Redesigning a minibinder against an Ancylostoma SCP domain-containing protein

Target sequence: MQDHQINKFLNAHNLRRQHLALGQLVKRNGNRLPTAANMLKMKYNCSLEAAALTHARLCTNTGSSGRANIGENIARISKSVAHNKLQAIEKAVSSWWKQSRGSVNIGQKAYYRARHTPVAQFVQMAWSSTYMLGCGIAGCTGFYSIVCQYYPAMSDVFDVTIYQPGTPCSACPAGSTCTDAALCNMN

Starting binder sequence: DEDEKKKYKEQMDKLADEYDDFKFEVVYKYPDTKKKMSKKERKLYKKYVKKKIKQFFKMFDEIKKKLQ

Predicted complex (target, then binder):
């Protein structure tokens, strides 16, 4: 993966996580999701990238077979609407995040409920304890295939928090520092 | 009323897309663009960004009132 593609994936995730943590995400009903006390800043991981790129090159519309505690988001972006890989990356990340404005609302406690499975792509991106990201993009016939993998994965059980509501950085893990006024940066 | 609420929800969604574009194109790219800016230009840029964010949230609040 080229450095500018890596930076595009990583910054597109962290900008959105910062946006959410600062209380700037507006749902379709006009309400804001709560600020996040414990949103970790994601760091890029080359092992996750290698797995994501291997799967992206298959040009399928299905997820990989999965590994324990590894989350995954996939997208196909038509070459008719994305004229290069950077445009396709932004459209993919945006499409996952836009699930936050879908028909299923995330409540003000920021809990992951069984009814939220249709917006799981957003939930994985917003998962506060997820701190590693690795992604791949491949050119296929007529579309770009995009895969991102996440460590640790979002919960596979329901009725747990996506993130802890509260003042940004007020519940950062010990040894981390607050950056971007909103994200817990693990050293 | 269902039709009117659908109209305002679509307006909300469109405004949210515009705000995301602003954050990505302006705020996200700032580290690269500040290399080409004077100290005075950086100060004006930060004021501009803050003002635009306030404007977006005023518009969000206006649409939210119509959804009530």
């Amino acid at each position: 993966m080229q450095d500018h593609q890596i930076n595009k994936f990583l910054n597109a995730h962290n900008l959105r996580r910062q946006h959410l943590a600062l209380g700037q995400l507006v749902k379709r009903n006009g309400n804001r999701l709560p600020t996040a006390a414990n949103m970790l800043k994601m760091k890029y991981n080359c092992s996750l990238e290698a797995a994501a790129l291997t799967h992206a090159r298959l040009c399928t519309n299905t997820g990989s077979s999965g590994r324990a505690n590894i989350g995954e988001n996939i997208a196909r972006i038509s070459k008719s609407v994305a004229h290069n890989k950077l445009q396709a990356i932004e459209k993919a990340v945006s499409s996952w995040w836009k699930q936050s404005r879908g028909s299923v609302n995330i409540g003000q406690k920021a809990y992951y409920r069984a009814r939220h499975t249709p917006v799981a792509q957003f939930v994985q991106m917003a998962w506060s304890s997820t701190y590693m990201l690795g992604c791949g993009i491949a050119g296929c016939t007529g579309f770009y295939s995009i895969v991102c993998q996440y460590y640790p994965a979002m919960s596979d059980v329901f009725d747990v928090t996506i993130y802890q509501p509260g003042t940004p950085c007020s519940a950062c893990p010990a040894g981390s520092t607050c950056t971007d006024a909103a994200l817990c940066n693990m050293n | 009323d269902e039709d009117e609420k659908k109209k305002y929800k679509e307006q909300m969604d469109k405004l949210a897309d515009e705000y995301d574009d602003f954050k990505f194109e302006v705020v996200y790219k700032y580290p690269d663009t500040k290399k080409k800016m004077s100290k005075k230009e950086r100060k004006l840029y930060k004021k501009y960004v803050k003002k635009k964010i306030k404007q977006f949230f005023k518009m969000f609040d206006e649409i939210k009132k119509k959804l009530q």

None of these binders was made or tested, so every structure and binding effect is a computed prediction.

1. The first step was A16L + Y28E, both in binder helix 1. A16 rested against target R101, and Y28 grazed target K8. Predicted affinity went up, making this the running best. L16 added contact with target V26 and a backbone hydrogen bond to target R101, while binder D13 switched its salt bridge from R101 to target R28. E28 sat near the like charge of target E90, so leucine's extra nonpolar surface was the likelier benefit, though neither swap was tried alone.

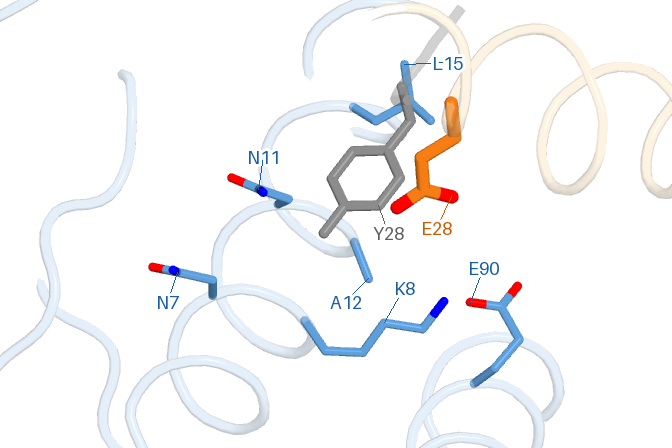
Y28E (old side chain gray, new orange) with target N7, K8, N11, A12, L15 and E90 (blue). These views use one predicted model apiece and draw its polar contacts as dashes; only those that persist from model to model count as bonds in the text.

2. Y19L replaced a helix 1 tyrosine that hydrogen-bonded to the backbone of target Q24. Relative to the running best, predicted binding deteriorated. L19 made no lasting target contact, probably because leucine lacks tyrosine's reach and hydroxyl.

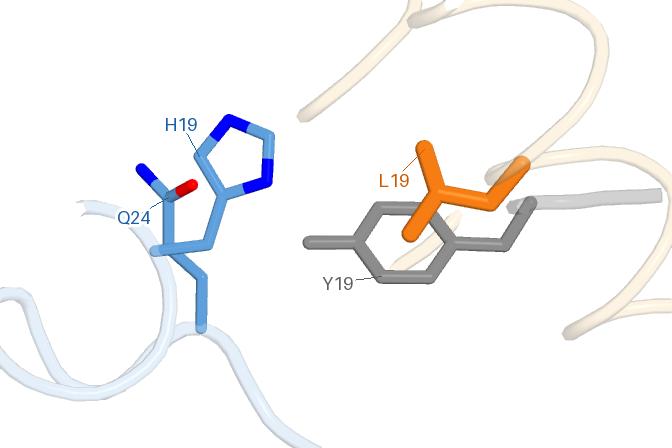
Y19L with target H19 and Q24.

3. M12R + L16M + F24L changed helix 1 residues that touched target R28, target V26 and R101, and target L15 and R16, respectively. The variant was predicted to bind far less strongly than the running best, and no reliable pose emerged. An arginine facing target R28 may have been repelled, but any of the swaps could have contributed.

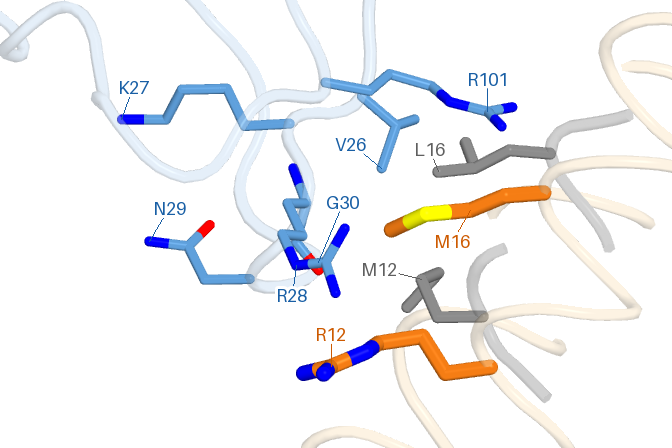
L16M and M12R with target V26 to G30 and R101.

4. L16Y altered only the leucine lying against target V26 and R101. After this swap, the binder was expected to bind much more loosely, and its placement was uncertain. A bulky ring with a polar tip may have fitted poorly in that space.

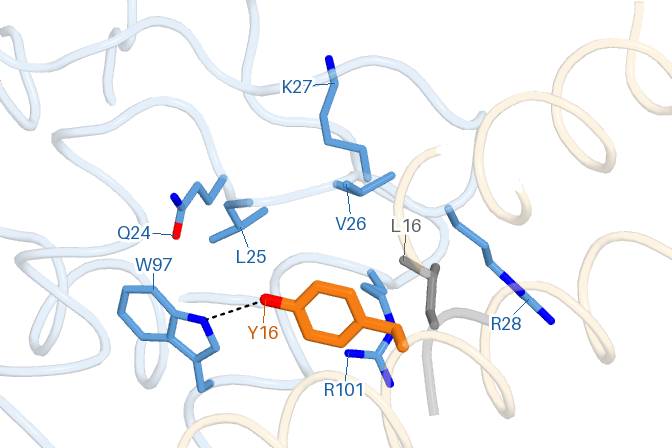
L16Y with target Q24 to R28, W97 and R101.

5. K64N shortened a helix 2 lysine that lay against G30 and hydrogen-bonded to N31 in a target loop. Predicted affinity went down, with no dependable model of the complex. Asparagine can form hydrogen bonds but was perhaps too short to reach the loop.

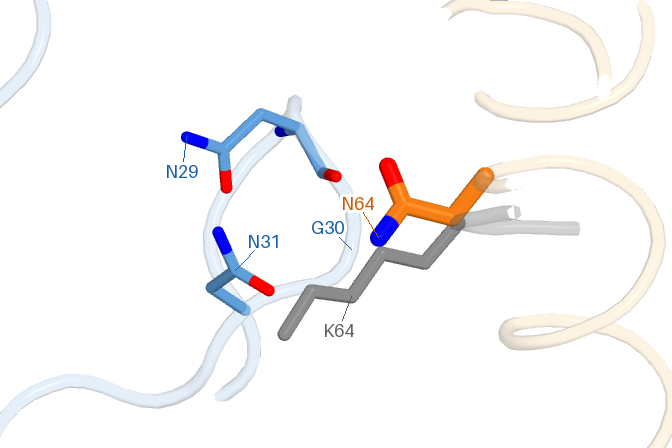
K64N with target N29, G30 and N31.

6. Next came D13H + L16E + K23R. Binder D13 paired with target R28, L16 touched target V26 and R101, and K23 leaned on target H19. Predicted binding deteriorated sharply, leaving the pose unresolved. Losing the acid at 13 or placing a charge against valine could each have been costly.

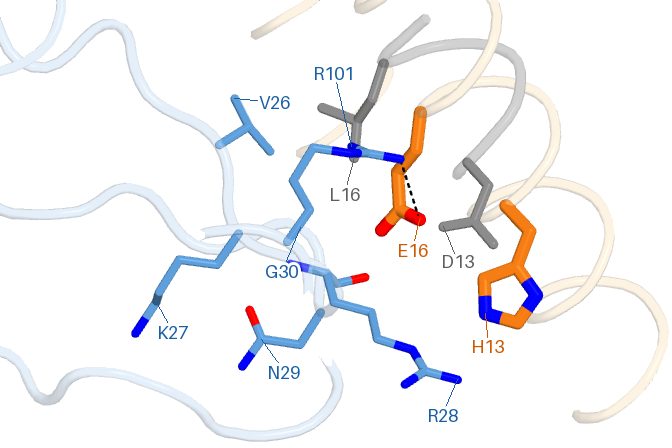
L16E and D13H with target V26 to G30 and R101.

7. Y19F + F24W + K64E involved the binder's hydrogen bonds to target Q24 and N31, through Y19 and K64, and the F24 contact with target L15 and R16. Modelled binding was much weaker than for the running best, without a trustworthy pose. Both hydrogen-bond donors were gone and position 24 was bulkier, but these effects could not be separated.

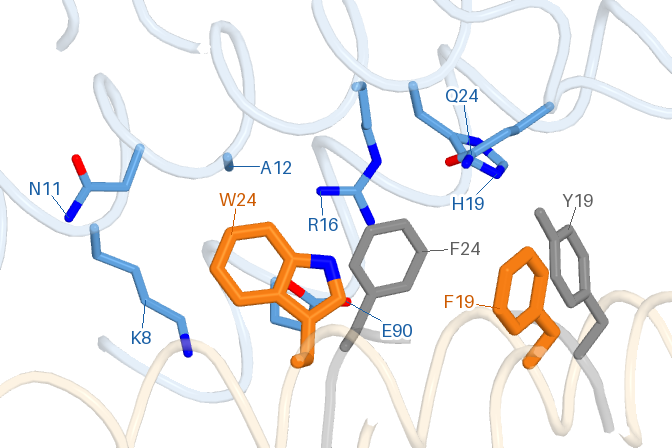
F24W and Y19F with target K8, N11, A12, R16, H19, Q24 and E90.

8. In L16T + E28F + F60G, the outgoing L16 and helix 2 residue F60 both touched target V26, while E28 lay near target E90. The binder was predicted to bind far more loosely and could not be placed with confidence. Smaller residues at 16 and 60 plausibly uncovered the valine, and glycine may also have destabilized the helix.

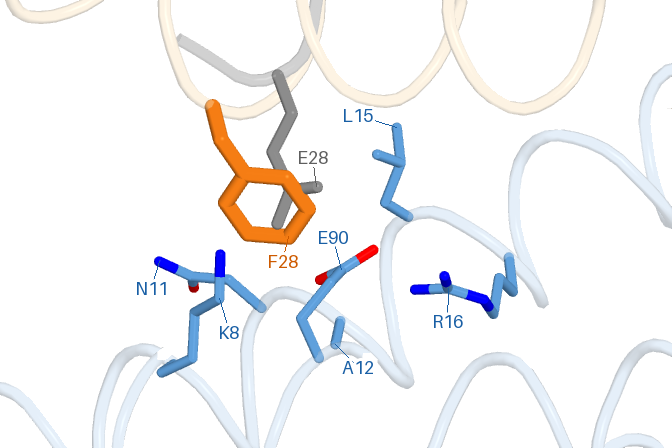
E28F, overlaid on the earlier design's pose, with target K8, N11, A12, L15, R16 and E90.

9. L16R + K23Q + F24Y changed the binder residues touching target V26 and R101, target H19, and target L15 and R16, respectively. Predicted affinity fell steeply, and no clear binding mode remained. A positive charge beside target R101 was a plausible but unproven cause.

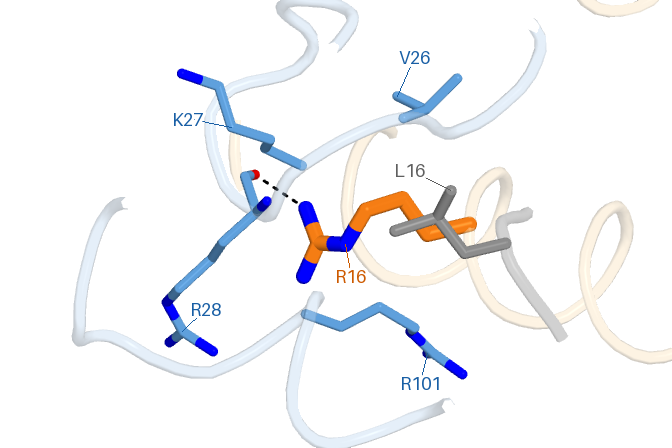
L16R with target V26, K27, R28 and R101.

10. K64L returned to the lysine contacting target G30 and N31. Relative to the running best, which still dated from the first step, computed binding worsened. L64 lay against target N29 and G30 but lost the N31 hydrogen bond. Together with K64N, this suggested that the position needed both length and a polar tip.

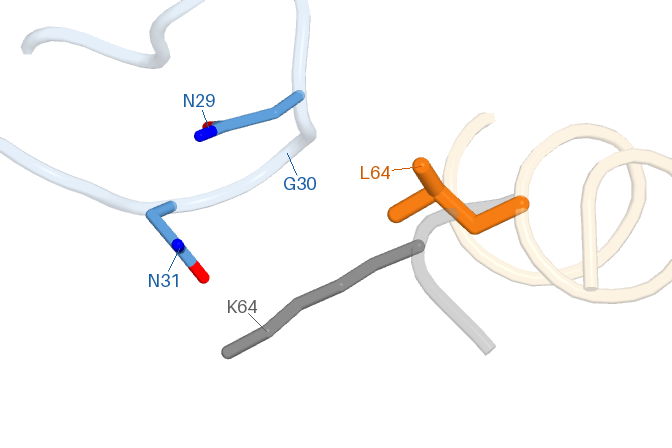
K64L with target N29, G30 and N31.

11. The next step was D13E + V26S + F60I. Binder D13 paired with target R28, binder V26 had no regular target partner, and F60 touched target V26. The variant was predicted to bind more strongly and became the running best. E13 formed salt bridges with K98 and R101 on a target helix, I60 covered target V26 and G30, and S26 stayed out of contact. Glutamate's longer reach and isoleucine's fit may both have helped.

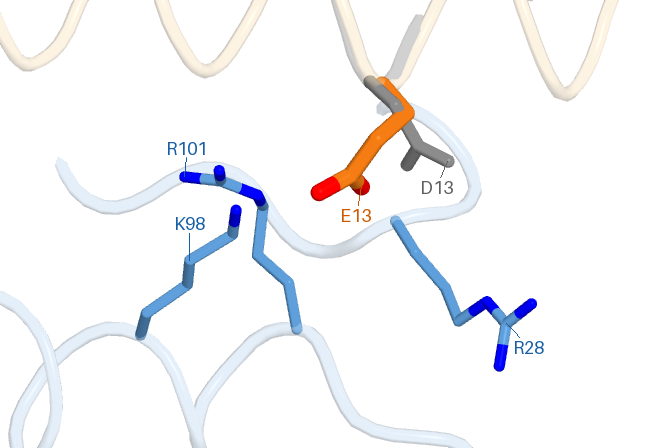
D13E with target R28, K98 and R101.

12. M12R + D17M + F57W replaced binder M12 at target G30, D17 paired with target K98 and R101, and helix 2 residue F57 against target V26 and R32. Afterward the binder was expected to bind much more loosely, with no credible pose. Adding a positive charge and removing an acid probably suited this basic surface badly, though the larger tryptophan could also have interfered.

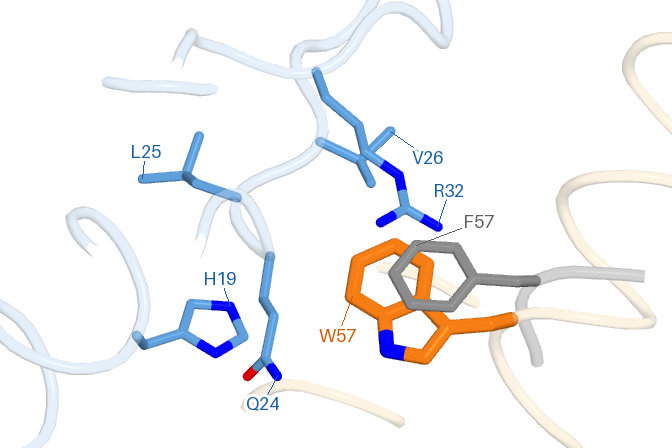
F57W with target H19, Q24, L25, V26 and R32.

13. K23L replaced a lysine that now both touched target H19 and hydrogen-bonded to target Q24. Predicted affinity rose, giving a new running best. L23 kept the histidine contact, binder Y19 and I53 gained contacts with target V26 and Q24, respectively, and binder K34 paired with target D180. Although binder E13 lost its salt bridges and D17 lost its link to target R101, a nonpolar neighbor apparently suited the histidine ring better.

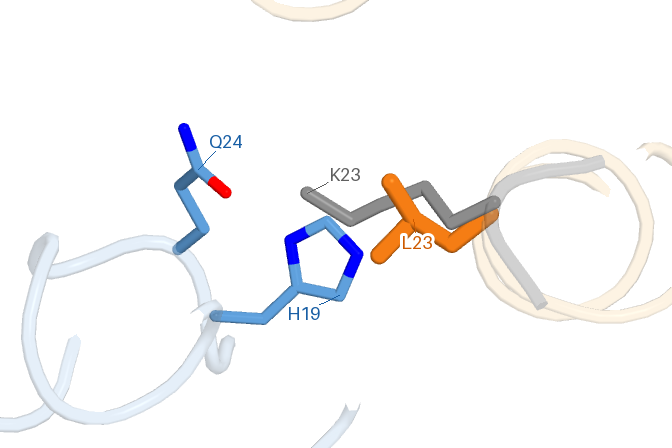
K23L with target H19 and Q24.

14. L16K + D20E + E28Q followed. Binder L16 touched target V26, R28 and R101, D20 paired with R101, and E28 now paired with target K8 while still near target E90. Predicted binding deteriorated greatly, and the pose became doubtful. Lysine between target arginines was a likely liability, though the other swaps may have disturbed salt bridges.

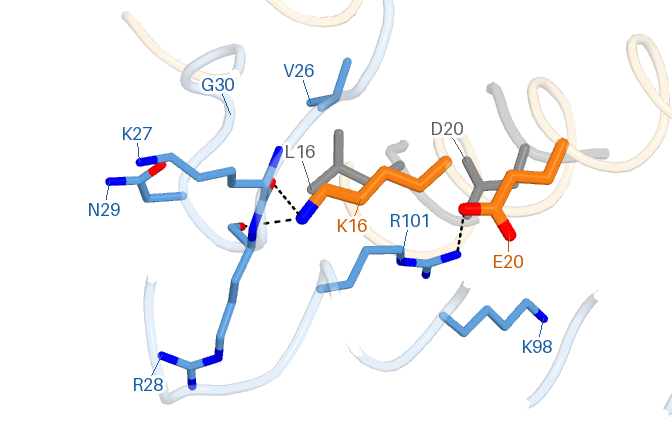
L16K and D20E with target V26 to G30, K98 and R101.

15. In F24M + V27G + L67M, binder F24 had touched target L15, R16 and H19, V27 had touched target L15, and L67, near the end of helix 2, had no persistent contact. The variant was modelled as binding more strongly and became the running best. M24 retained target L15 and R16, G27 only brushed L15, and M67 skimmed target R28 and N29. Binder E13 and D17 regained salt bridges to target R101, while the new K34 and I53 contacts vanished. Smaller side chains may have let helix 1 settle differently, but the contacts did not single out a cause.

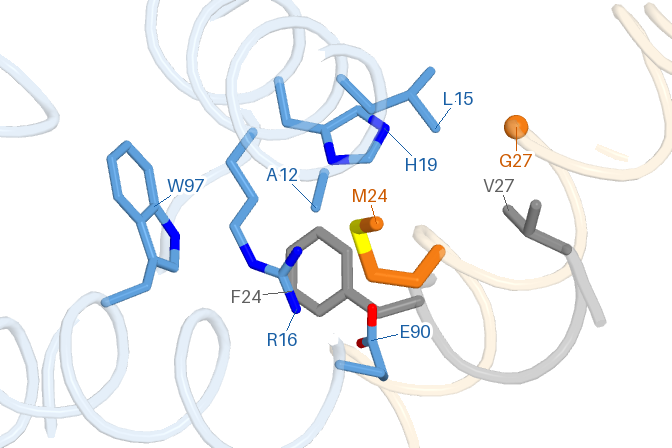
F24M and V27G with target A12, L15, R16, H19, E90 and W97.

16. L16F put a ring in place of the leucine touching target V26 and R101. After the swap, the binder was predicted to bind more loosely. F16 also reached target R28 and G30, but binder I60 lost target V26 and K64 lost target N29. As with tyrosine, bulk seemed to be the problem, perhaps by crowding helix 2.

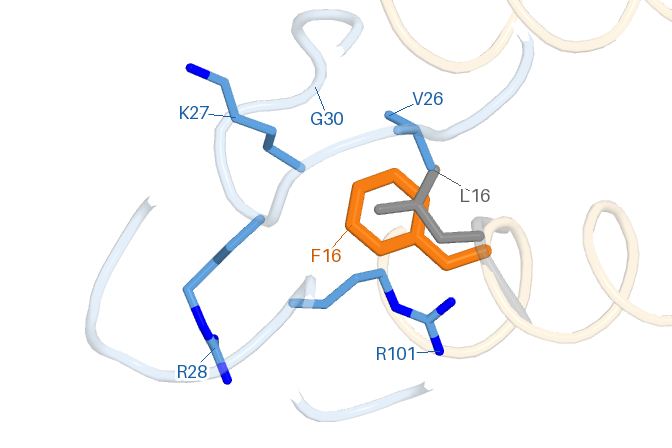
L16F with target V26, K27, R28, G30 and R101.

17. I60V trimmed the isoleucine lying against target V26 and G30. Predicted affinity stayed about the same, and the running best kept I60. V60 touched only G30, while binder F57 picked up target V26, possibly compensating.

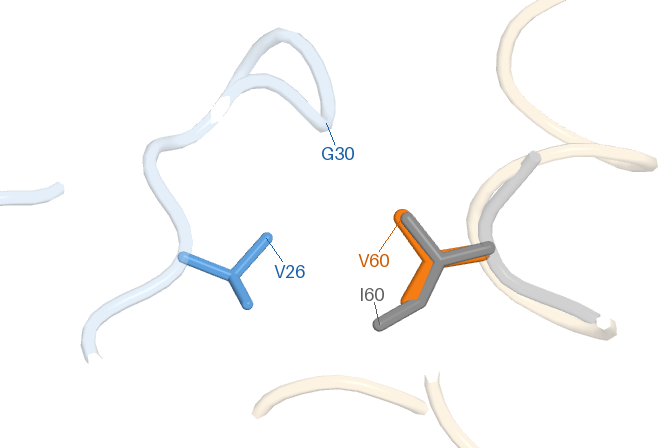
I60V with target V26 and G30.

18. P31L replaced a helix 1 proline with no stable target contact. Predicted binding improved on the running best, and the swap was kept. L31 packed against target N11 and L15, probably extending the nonpolar contact along that target helix. Removing proline may also have steadied the binder's helix.

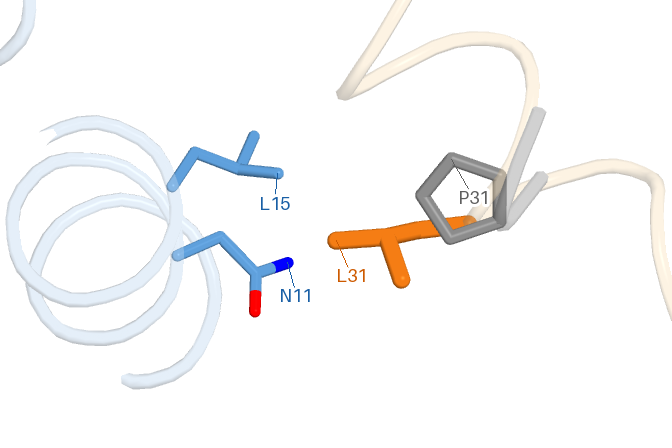
P31L with target N11 and L15.

This last variant was the best overall, with a confidently modelled interface and far stronger predicted binding than the start. It carried D13E + A16L + K23L + F24M + V26S + V27G + Y28E + P31L + F60I + L67M.

Final binder sequence: DEDEKKKYKEQMEKLLDEYDDFLMESGEKYLDTKKKMSKKERKLYKKYVKKKIKQFFKMIDEIKKKMQ

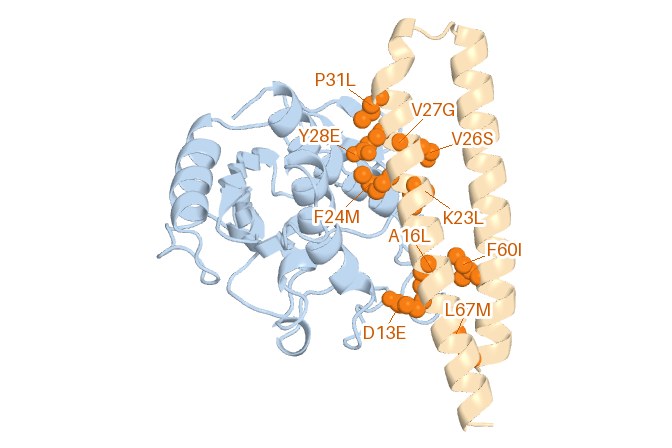
The final complex, with the target pale blue, the binder pale orange and the changed side chains as orange spheres.

For this target, the predictions favored acids at binder positions 13, 17 and 20, facing the basic patch of target K98 and R101. Beside them, leucine at 16 fitted against target V26, R28 and R101. Along the target helix bearing N11, L15, R16 and H19, they favored aliphatic side chains: leucine at 23 and 31 and, with less direct evidence, methionine at 24. The target loop was held by binder Y19 and K64, hydrogen-bonding to target Q24 and N31, and by nonpolar M12, F57 and I60, with valine about as good at 60.

The predictions argued against aromatic rings at 16 and against losing the long hydrogen-bonding side chains at 19 and 64. Positive charges at 12 or 16, near the target's arginines, also looked unfavorable, although they were only tried alongside other swaps.